The starting design is an antibody Fv that sits against a patch of strands and loops on its target, a Bacillota protein from the group of thermophilic glucose-6-phosphate isomerase and related metalloenzymes. All structures and binding outcomes here are computed predictions, and none has been tested by experiment.

Target: MIKKKSDLFIEDGNLRNGKGNVKREHIIKGDEFKGKGKLFAKITIPKGNSIGMHDHTEDFEVYYILRGTGQVLDNGDLIQVNEGDVIYTADGNEHYIENIGNEDLELIALVLYE

Starting design: VH: QVQLQESGPGLVKPSETLSLTCTVSGFSVSKYHLHWVRQAPGKGLEWLGVIKRGGITYYNTPFTSRLTISVDTSKNQFSLKLSSVTAADTAVYYCARKESNGRMHWGQGTLVTVSS VL: EIVLTQSPDFQSVTPKEKVTITCRASQSVFFLVHWYQQKPDQSPKLLIKHANELMSGIPSRFSGSGSGTDFTLTINSLEAEDAATYYCQQYLNGQYTFGQGTKLEIK

Modelled complex:
């Protein structure tokens, strides 16, 4: 199966009670995960917007930064992230990411079940 | 099912080391962030420190030179050592685990009195 | 070192009144503030996480607000069972600090 970019399912909205809205372009969704995960998407976070703080207990999440500058609160630890950086969150830990740069913050997000 | 229980001497002499053990059931000490908190009689809560999953420790600033928190995976326990105690260290000591929804699962607490 | 200062230290309140407890941080802690309730001889109970997220099972009369340095816990229409000591806690950069506590008693 080939998905063209123009046919990808796109959600735009507030995510995890963060600041403003973010865009999620779903790479795969629903039954395409075959029960193994719940998110594989390119996420675009406009300037000053964020994905709100949340935890991962029976799953884990990876952010791979494609472009821009983010500020991460990783279970209370404050860290700046840039292109090529990876944020891995599992085991009851929580994370928050905000775009602190002047351009869109773009990342790949992956959530798989344990 | 998740349970935490503090144990150790109820009385410690000044200048000695206070040692407590938290024995847990229903989970592995190696997979969670584990805290020690104390409360002096009639006083407020005071966070002492955390040992994070992976073994990194964070201690409350006033205790940095006196406090050690460690994990014994083979016994499924974690421990507190506080050196050079004074009467100001008399308190109920709690061990706790952070839960997935942000709640803490607390032990019962154990009173330690520092007195000669 | 981050210091949390609560106000008031103590308040005697009438049932059904609105109660406001404040917590001021010595520097910005973003939204990394929790509110706990502790009744005598009990372990603390988490009411609100991340400044404003009400925990499941906590009555809707409790609410939280604030960010940065100034945080508020509000109890709308106080009930007798709400007599307890309340603590704010922050956890920026792995430092979990409690405020000194606010004791509420029923008149």
């Amino acid at each position: 199966m080939i998905k063209k970019k123009s046919d990808l399912f796109i959600e735009d909205g507030n995510l995890r009670n963060g600041k403003g809205n973010v865009k999620r372009e779903h790479i795969i969704k629903g039954d395409e995960f075959k029960g193994k995960g719940k998110l594989f998407a390119k996420i675009t976070i406009p300037k000053g917007n964020s994905i709100g703080m949340h935890d991962h207990t029976e799953d884990f999440e990876v952010y791979y930064i494609l472009r821009g500058t983010g500020q991460v609160l990783d279970n209370g630890d404050l860290i700046q992230v840039n292109e090529g950086d990876v944020i891995y969150t599992a085991d009851g830990n929580e994370h928050y990411i905000e775009n602190i740069g002047n351009e869109d913050l773009e990342l790949i997000a992956l959530v798989l079940y344990e | 099912q998740v349970q935490l229980q503090e144990s150790g001497p109820g009385l410690v002499k000044p200048s000695e080391t206070l040692s407590l053990t938290c024995t847990v059931s229903g989970f592995s000490v190696s997979k969670y962030h584990l805290h020690w908190v104390r409360q002096a009689p009639g006083k407020g809560l005071e966070w002492l420190g955390v040992i994070k999953r992976g073994g990194i420790t964070y201690y409350n600033t006033p205790f940095t030179s006196r406090l050690t928190i460690s994990v014994d995976t083979s016994k499924n326990q974690f421990s507190l050592k506080l050196s050079s105690v004074t009467a100001a260290d008399t308190a109920v000591y709690y061990c706790a685990r952070k839960e997935s929804n942000g709640r803490m699962h607390w032990g019962q607490g154990t009173l330690v009195t520092v007195s000669s | 070192e981050i210091v949390l200062t609560q106000s008031p230290d103590f308040q005697s309140v009438t049932p059904k009144e609105k109660v406001t407890i404040t917590c001021r941080a010595s520097q910005s802690v973003f939204f990394l503030v929790h509110w706990y309730q502790q009744k005598p001889d009990q372990s603390p109970k988490l009411l609100i996480k991340h400044a404003n997220e009400l925990m499941s099972g906590i009555p809707s009369r409790f609410s939280g607000s604030g960010s940065g340095t100034d945080f508020t816990l509000t109890i709308n229409s106080l009930e007798a069972e709400d007599a307890a000591t309340y603590y704010c806690q922050q956890y920026l950069n792995g430092q979990y600090t409690f405020g000194q506590g606010t004791k509420l008693e029923i008149k």

Binder residues are marked HC (heavy chain) or LC (light chain) and numbered sequentially along each chain. Unmarked residues belong to the target.

The light chain makes most of the initial contact. LC F30, LC F31 and LC L32 cover a hydrophobic surface formed by M53, L73, L78 and Y96, while LC H50 and LC Y91 hydrogen-bond to E94. HC R53 adds a salt bridge to D91.

## Round 1

HC R53S with LC L92V is predicted to impair binding. Serine can hydrogen-bond to the backbone of D91 but gives up arginine's salt bridge, which may be the cost. LC 92 only grazes G76 either way. The starting design remains the parent sequence.

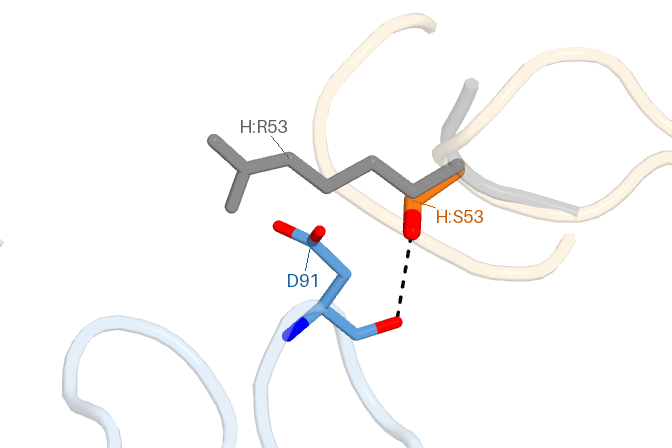
HC R53S beside D91, with the old binder laid onto the new pose, the old side chain in gray, the new one in orange and the target in blue. In every panel, a dashed line is a polar contact in that particular model; the discussion ignores those that don't recur across predictions.

## Round 2

LC L32F alone is predicted to diminish binding sharply. The leucine rests against L73, whereas phenylalanine leaves the complex without a reliable pose. The ring may be too bulky here, and the leucine stays.

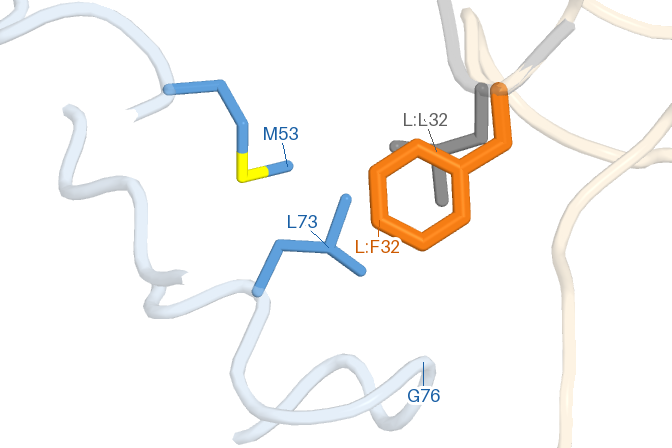
LC L32F with target residues M53, L73 and G76.

## Round 3

Together, LC H50W and LC L92F are predicted to improve binding. Tryptophan keeps histidine's contact with M53 and hydrogen bond to E94, and its larger ring also lies against H54 and E94. Phenylalanine reaches L78, where leucine only brushed G76. Either gain in packing could be responsible, and both changes enter the parent sequence.

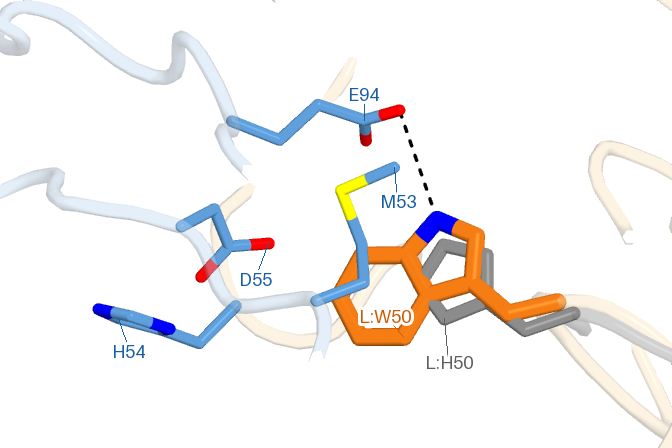
LC H50W among M53, H54, D55 and E94.

## Round 4

HC K98R leaves predicted binding about the same. Both side chains form a salt bridge with E94, so either positive group seems to serve. The parent sequence keeps lysine.

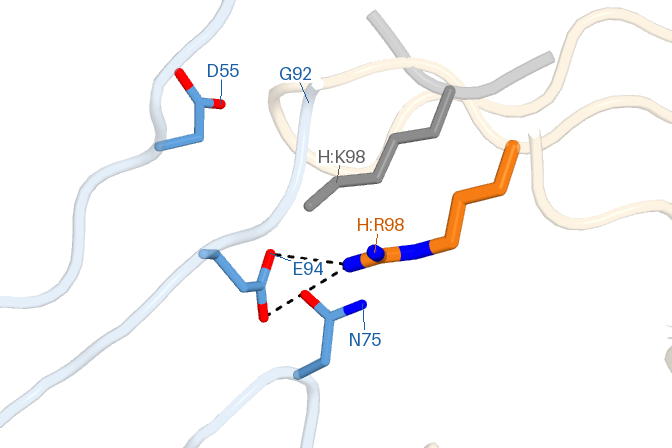
HC K98R with D55, N75, G92 and E94.

## Round 5

HC G102M is predicted to boost binding. Glycine hardly meets D55, while methionine hydrogen-bonds to it through the backbone and lays its side chain against E94. Hydrogen bonds also appear from HC H33 to G92, HC K52 to N93 and LC Y91 to N75. These gains apparently outweigh lost packing at HC S100 and LC L32, and the change joins the parent sequence.

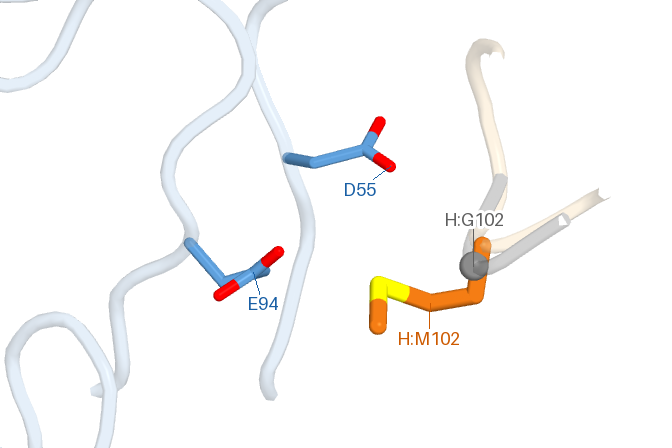
HC G102M next to D55 and E94.

## Round 6

With HC N101R, LC F31Y and LC E53N, the design is far less likely to bind, by the model. HC 101 loses its backbone hydrogen bond to D55. The tyrosine keeps Y96 but leaves M53 and L73 for K19, perhaps because its hydroxyl suits that greasy surface poorly. LC 53 remains peripheral. The whole pose shifts, making blame hard to assign, and none of the changes is kept.

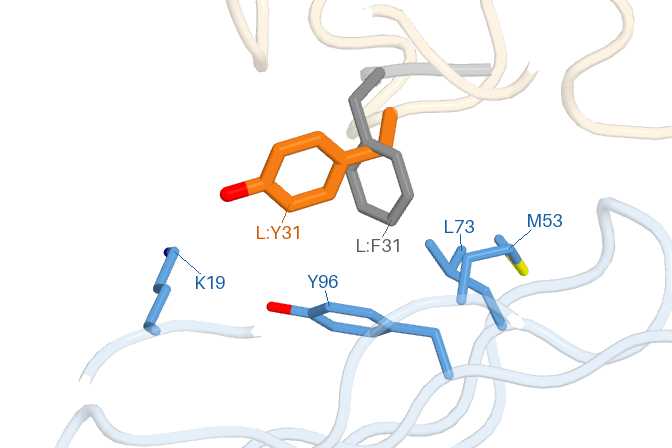
LC F31Y with K19, M53, L73 and Y96.

## Round 7

The combination of HC H33Q, HC M102H and LC W50L is predicted to diminish binding and is dropped. Glutamine loses the hydrogen bonds that HC H33 makes to D91, G92 and N93. Leucine reaches only M53, giving up H54 and E94. A hydrogen bond from HC H102 to E94 replaces methionine's contacts, but seems too little to compensate.

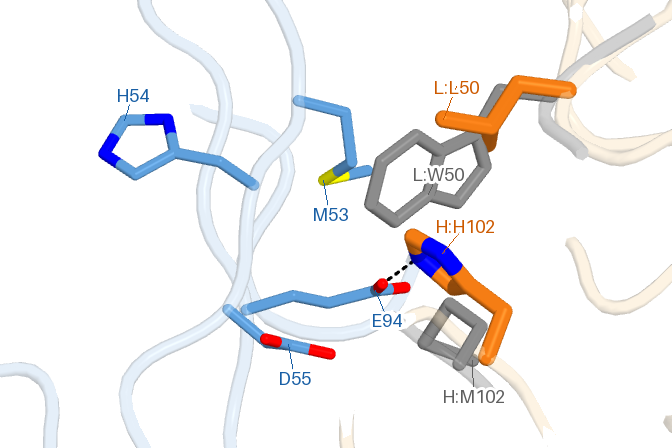
LC W50L and HC M102H around M53, H54, D55 and E94.

## Round 8

Predicted binding hardly moves with HC R53K and HC S100F. Lysine keeps the salt bridge to D91 but not the one to E114, and phenylalanine settles against T57, which serine only skimmed. Extra light-chain packing may offset hydrogen bonds lost at HC H33 and HC K52. The parent sequence stands.

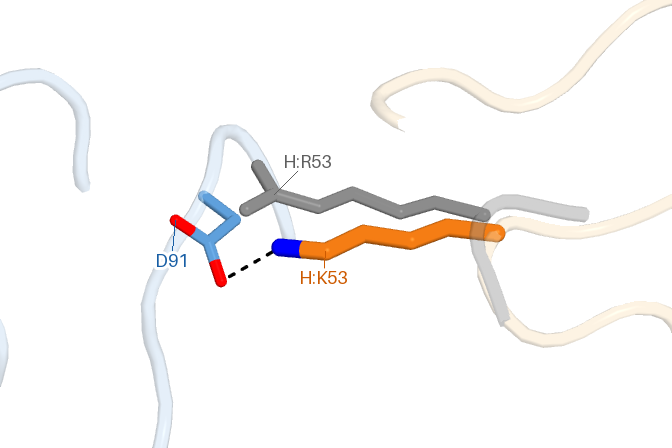
HC R53K beside D91, with the old binder laid onto the new pose.

## Round 9

HC K98M plus LC G94I is predicted to impair binding severely. In the parent sequence, the lysine pairs with both D55 and E94 and hydrogen-bonds to the backbone of G92. Uncharged methionine holds none of these. Isoleucine gains contact with G76 and D77, but the pose shifts and HC H33 loses its hydrogen bonds. Lost charge or added bulk could be the cause, and both changes are discarded.

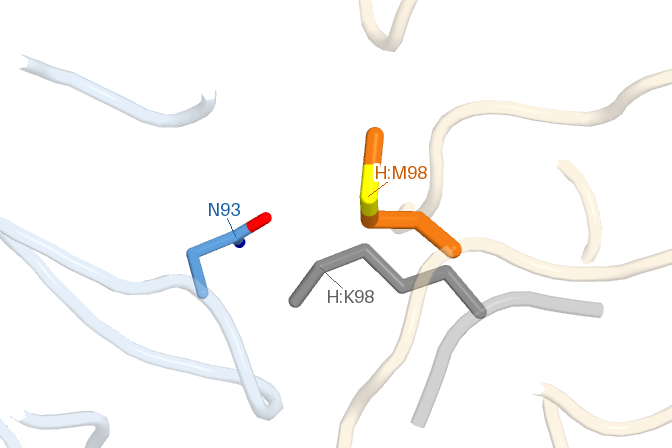
HC K98M near N93, with the old binder laid onto the new pose.

## Round 10

HC K52M, HC R53K and LC Y96W make the design less likely to bind, by the model, and are not kept. Methionine cannot reproduce lysine's hydrogen bonds to N75 and N93. That looks like the main cost, since HC K53 retains both salt bridges and LC 96 has no stable contact before or after.

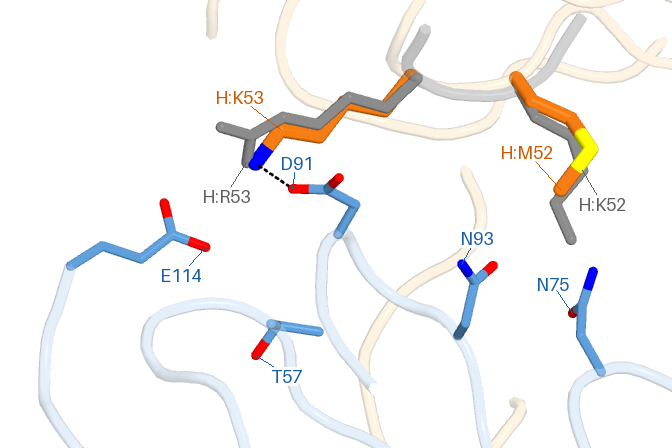
HC R53K and HC K52M with T57, N75, D91, N93 and E114.

## Round 11

HC K98R, now alongside HC M102, has little effect on predicted binding. Arginine keeps the links to E94 and G92 but loses the salt bridge to D55, suggesting that this bridge is dispensable. Lysine stays in the parent sequence.

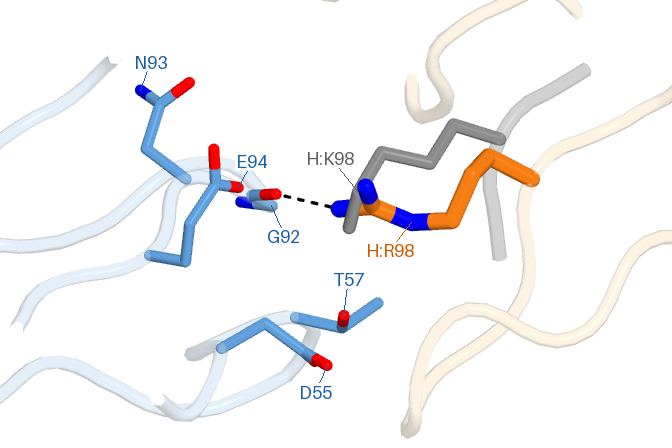
HC K98R among D55, T57, G92, N93 and E94.

## Round 12

LC F31K and LC F92S are predicted to diminish binding greatly, and neither is retained. Lysine only brushes M53, where the ring covered M53, L73 and Y96, and serine loses touch with G76. Two bonds to E94 disappear elsewhere. Polar side chains are probably poor substitutes for rings on this largely hydrophobic surface.

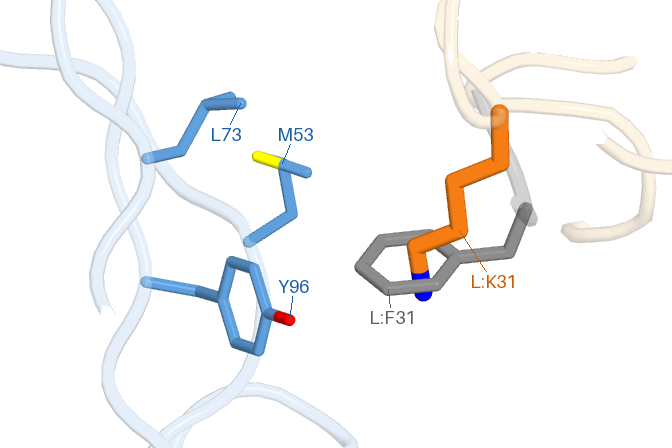
LC F31K with M53, L73 and Y96.

## Round 13

Pairing HC Y32T with HC K52L is predicted to impair binding. The tyrosine has only a faint contact with T57 to lose, but leucine forfeits the hydrogen bonds to N75 and N93. As in round 10, this suggests that HC 52 needs a hydrogen-bond donor. The parent sequence is unchanged.

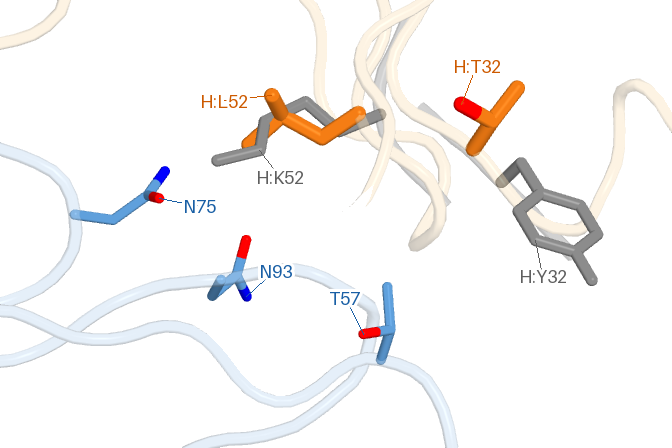
HC K52L and HC Y32T with T57, N75 and N93.

## Round 14

HC K98R, LC G94N and LC Q95I are predicted to boost binding strongly. Where glycine only grazed N75, asparagine fits against G76 and hydrogen-bonds to its backbone and to D77. LC L32 and LC F92 gain packing too. Arginine loses lysine's contacts in this pose, and LC 95 has no steady contact either way. The asparagine is thus a plausible contributor, though it is never tested alone. All three changes enter the parent sequence.

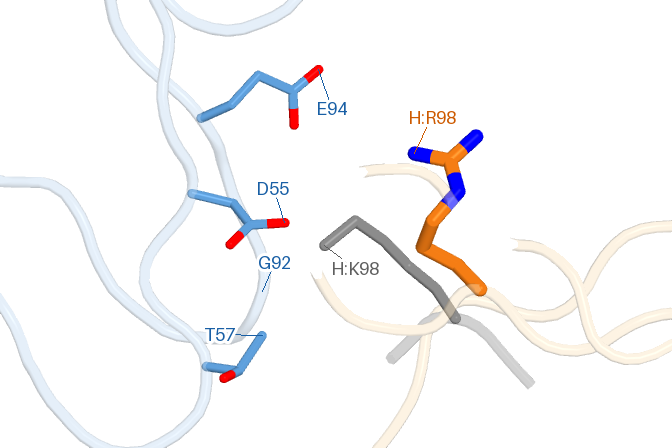
HC K98R with D55, T57, G92 and E94.

## Round 15

After HC N101D and LC N93R, the design is much less likely to bind, by the model. Aspartate keeps the backbone hydrogen bond to D55 but brings a negative charge close to it, which probably repels. Arginine loses the backbone-to-backbone bond with G76, and neighboring packing loosens. Both changes are dropped.

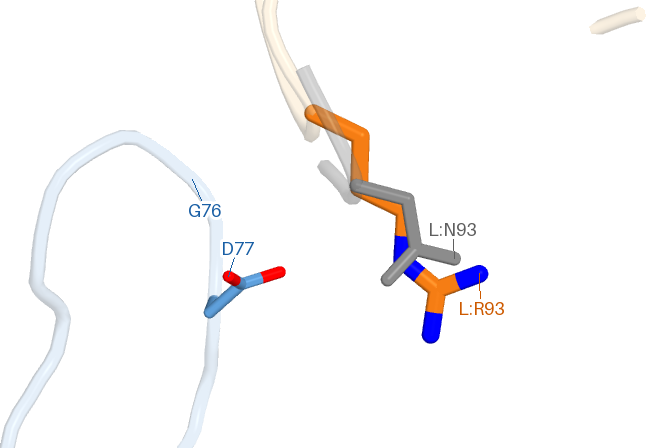
LC N93R beside G76 and D77.

## Round 16

HC K52Q, LC W50H and LC N94K are predicted to impair binding heavily. Glutamine is polar but misses the hydrogen bond to N93, so lysine's reach or charge may matter. Histidine bonds to E94 but covers less surface than tryptophan. LC K94 forms a salt bridge with D77 while letting go of G76. None is carried forward.

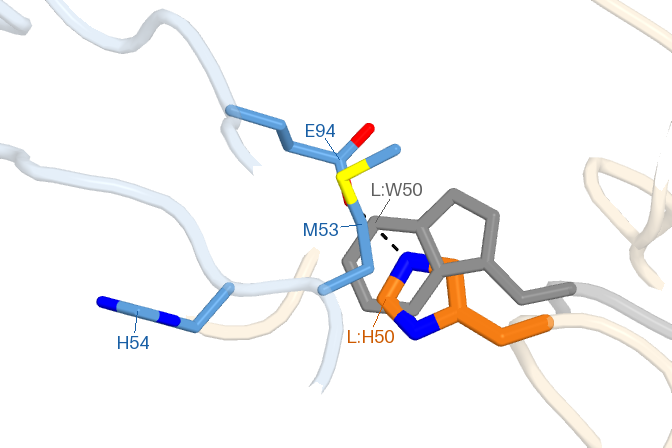
LC W50H with M53, H54 and E94.

## Round 17

Combining HC H33E, LC F31I and LC N93F is predicted to diminish binding steeply. Glutamate loses histidine's hold on D91, G92 and N93, possibly repelled by the acidic D91. Isoleucine retains M53 but not L73 or Y96. LC F93 keeps the backbone bond to G76 and adds contact with D77, apparently too little to make up the difference. The parent sequence stays.

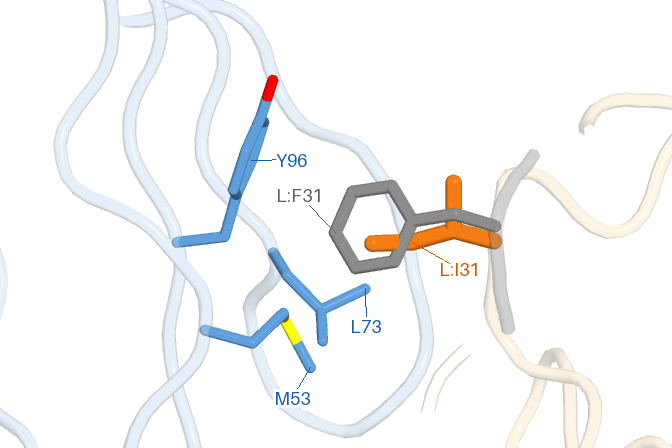
LC F31I with M53, L73 and Y96.

## Round 18

On its own, LC N94Y is predicted to impair binding. Tyrosine still hydrogen-bonds to D77 and lies against N75 and G76, but the bond to the G76 backbone goes, along with some packing by LC L32, LC Y91 and LC F92. The compact amide seems to fit this loop better, and it stays.

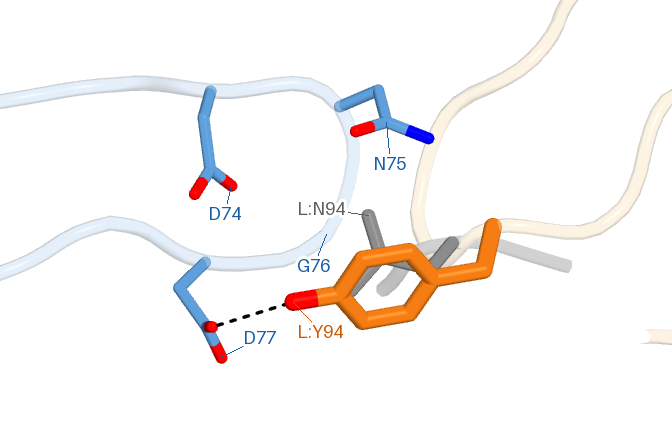
LC N94Y with D74, N75, G76 and D77.

## What the predictions favor

The best design comes from round 14 and is far more likely to bind than the start, by the model, with a confidently predicted interface. It carries HC K98R, HC G102M, LC H50W, LC L92F, LC G94N and LC Q95I.

Final design: VH: QVQLQESGPGLVKPSETLSLTCTVSGFSVSKYHLHWVRQAPGKGLEWLGVIKRGGITYYNTPFTSRLTISVDTSKNQFSLKLSSVTAADTAVYYCARRESNMRMHWGQGTLVTVSS VL: EIVLTQSPDFQSVTPKEKVTITCRASQSVFFLVHWYQQKPDQSPKLLIKWANELMSGIPSRFSGSGSGTDFTLTINSLEAEDAATYYCQQYFNNIYTFGQGTKLEIK

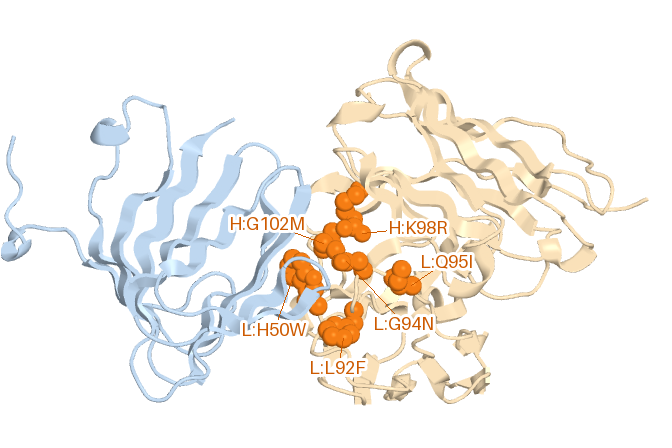
The final complex, with the target in pale blue, the binder in pale orange and side chains that differ from the start as orange spheres.

On the hydrophobic surface of M53, L73, L78 and Y96, the predictions favor phenylalanines at LC 31 and LC 92, alongside the unchanged LC F30, and a modest leucine at LC 32. Around E94, they favor broad packing from LC W50 and HC M102, with LC Y91 supplying a hydrogen bond.

The polar stretches appear to want well-placed donors: asparagine at LC 94 for G76 and D77, histidine at HC 33 for D91 through N93, and lysine at HC 52 for N93. Either lysine or arginine seems acceptable at HC 53 and HC 98, although HC R98 has no steady contact in the final pose.

The clearest things to avoid, each tested alone, are phenylalanine at LC 32 and tyrosine at LC 94. Combined changes also argue against acidic side chains near D55 or D91, replacing the phenylalanine at LC 31, and removing the positive charge at HC 52, HC 53 or HC 98.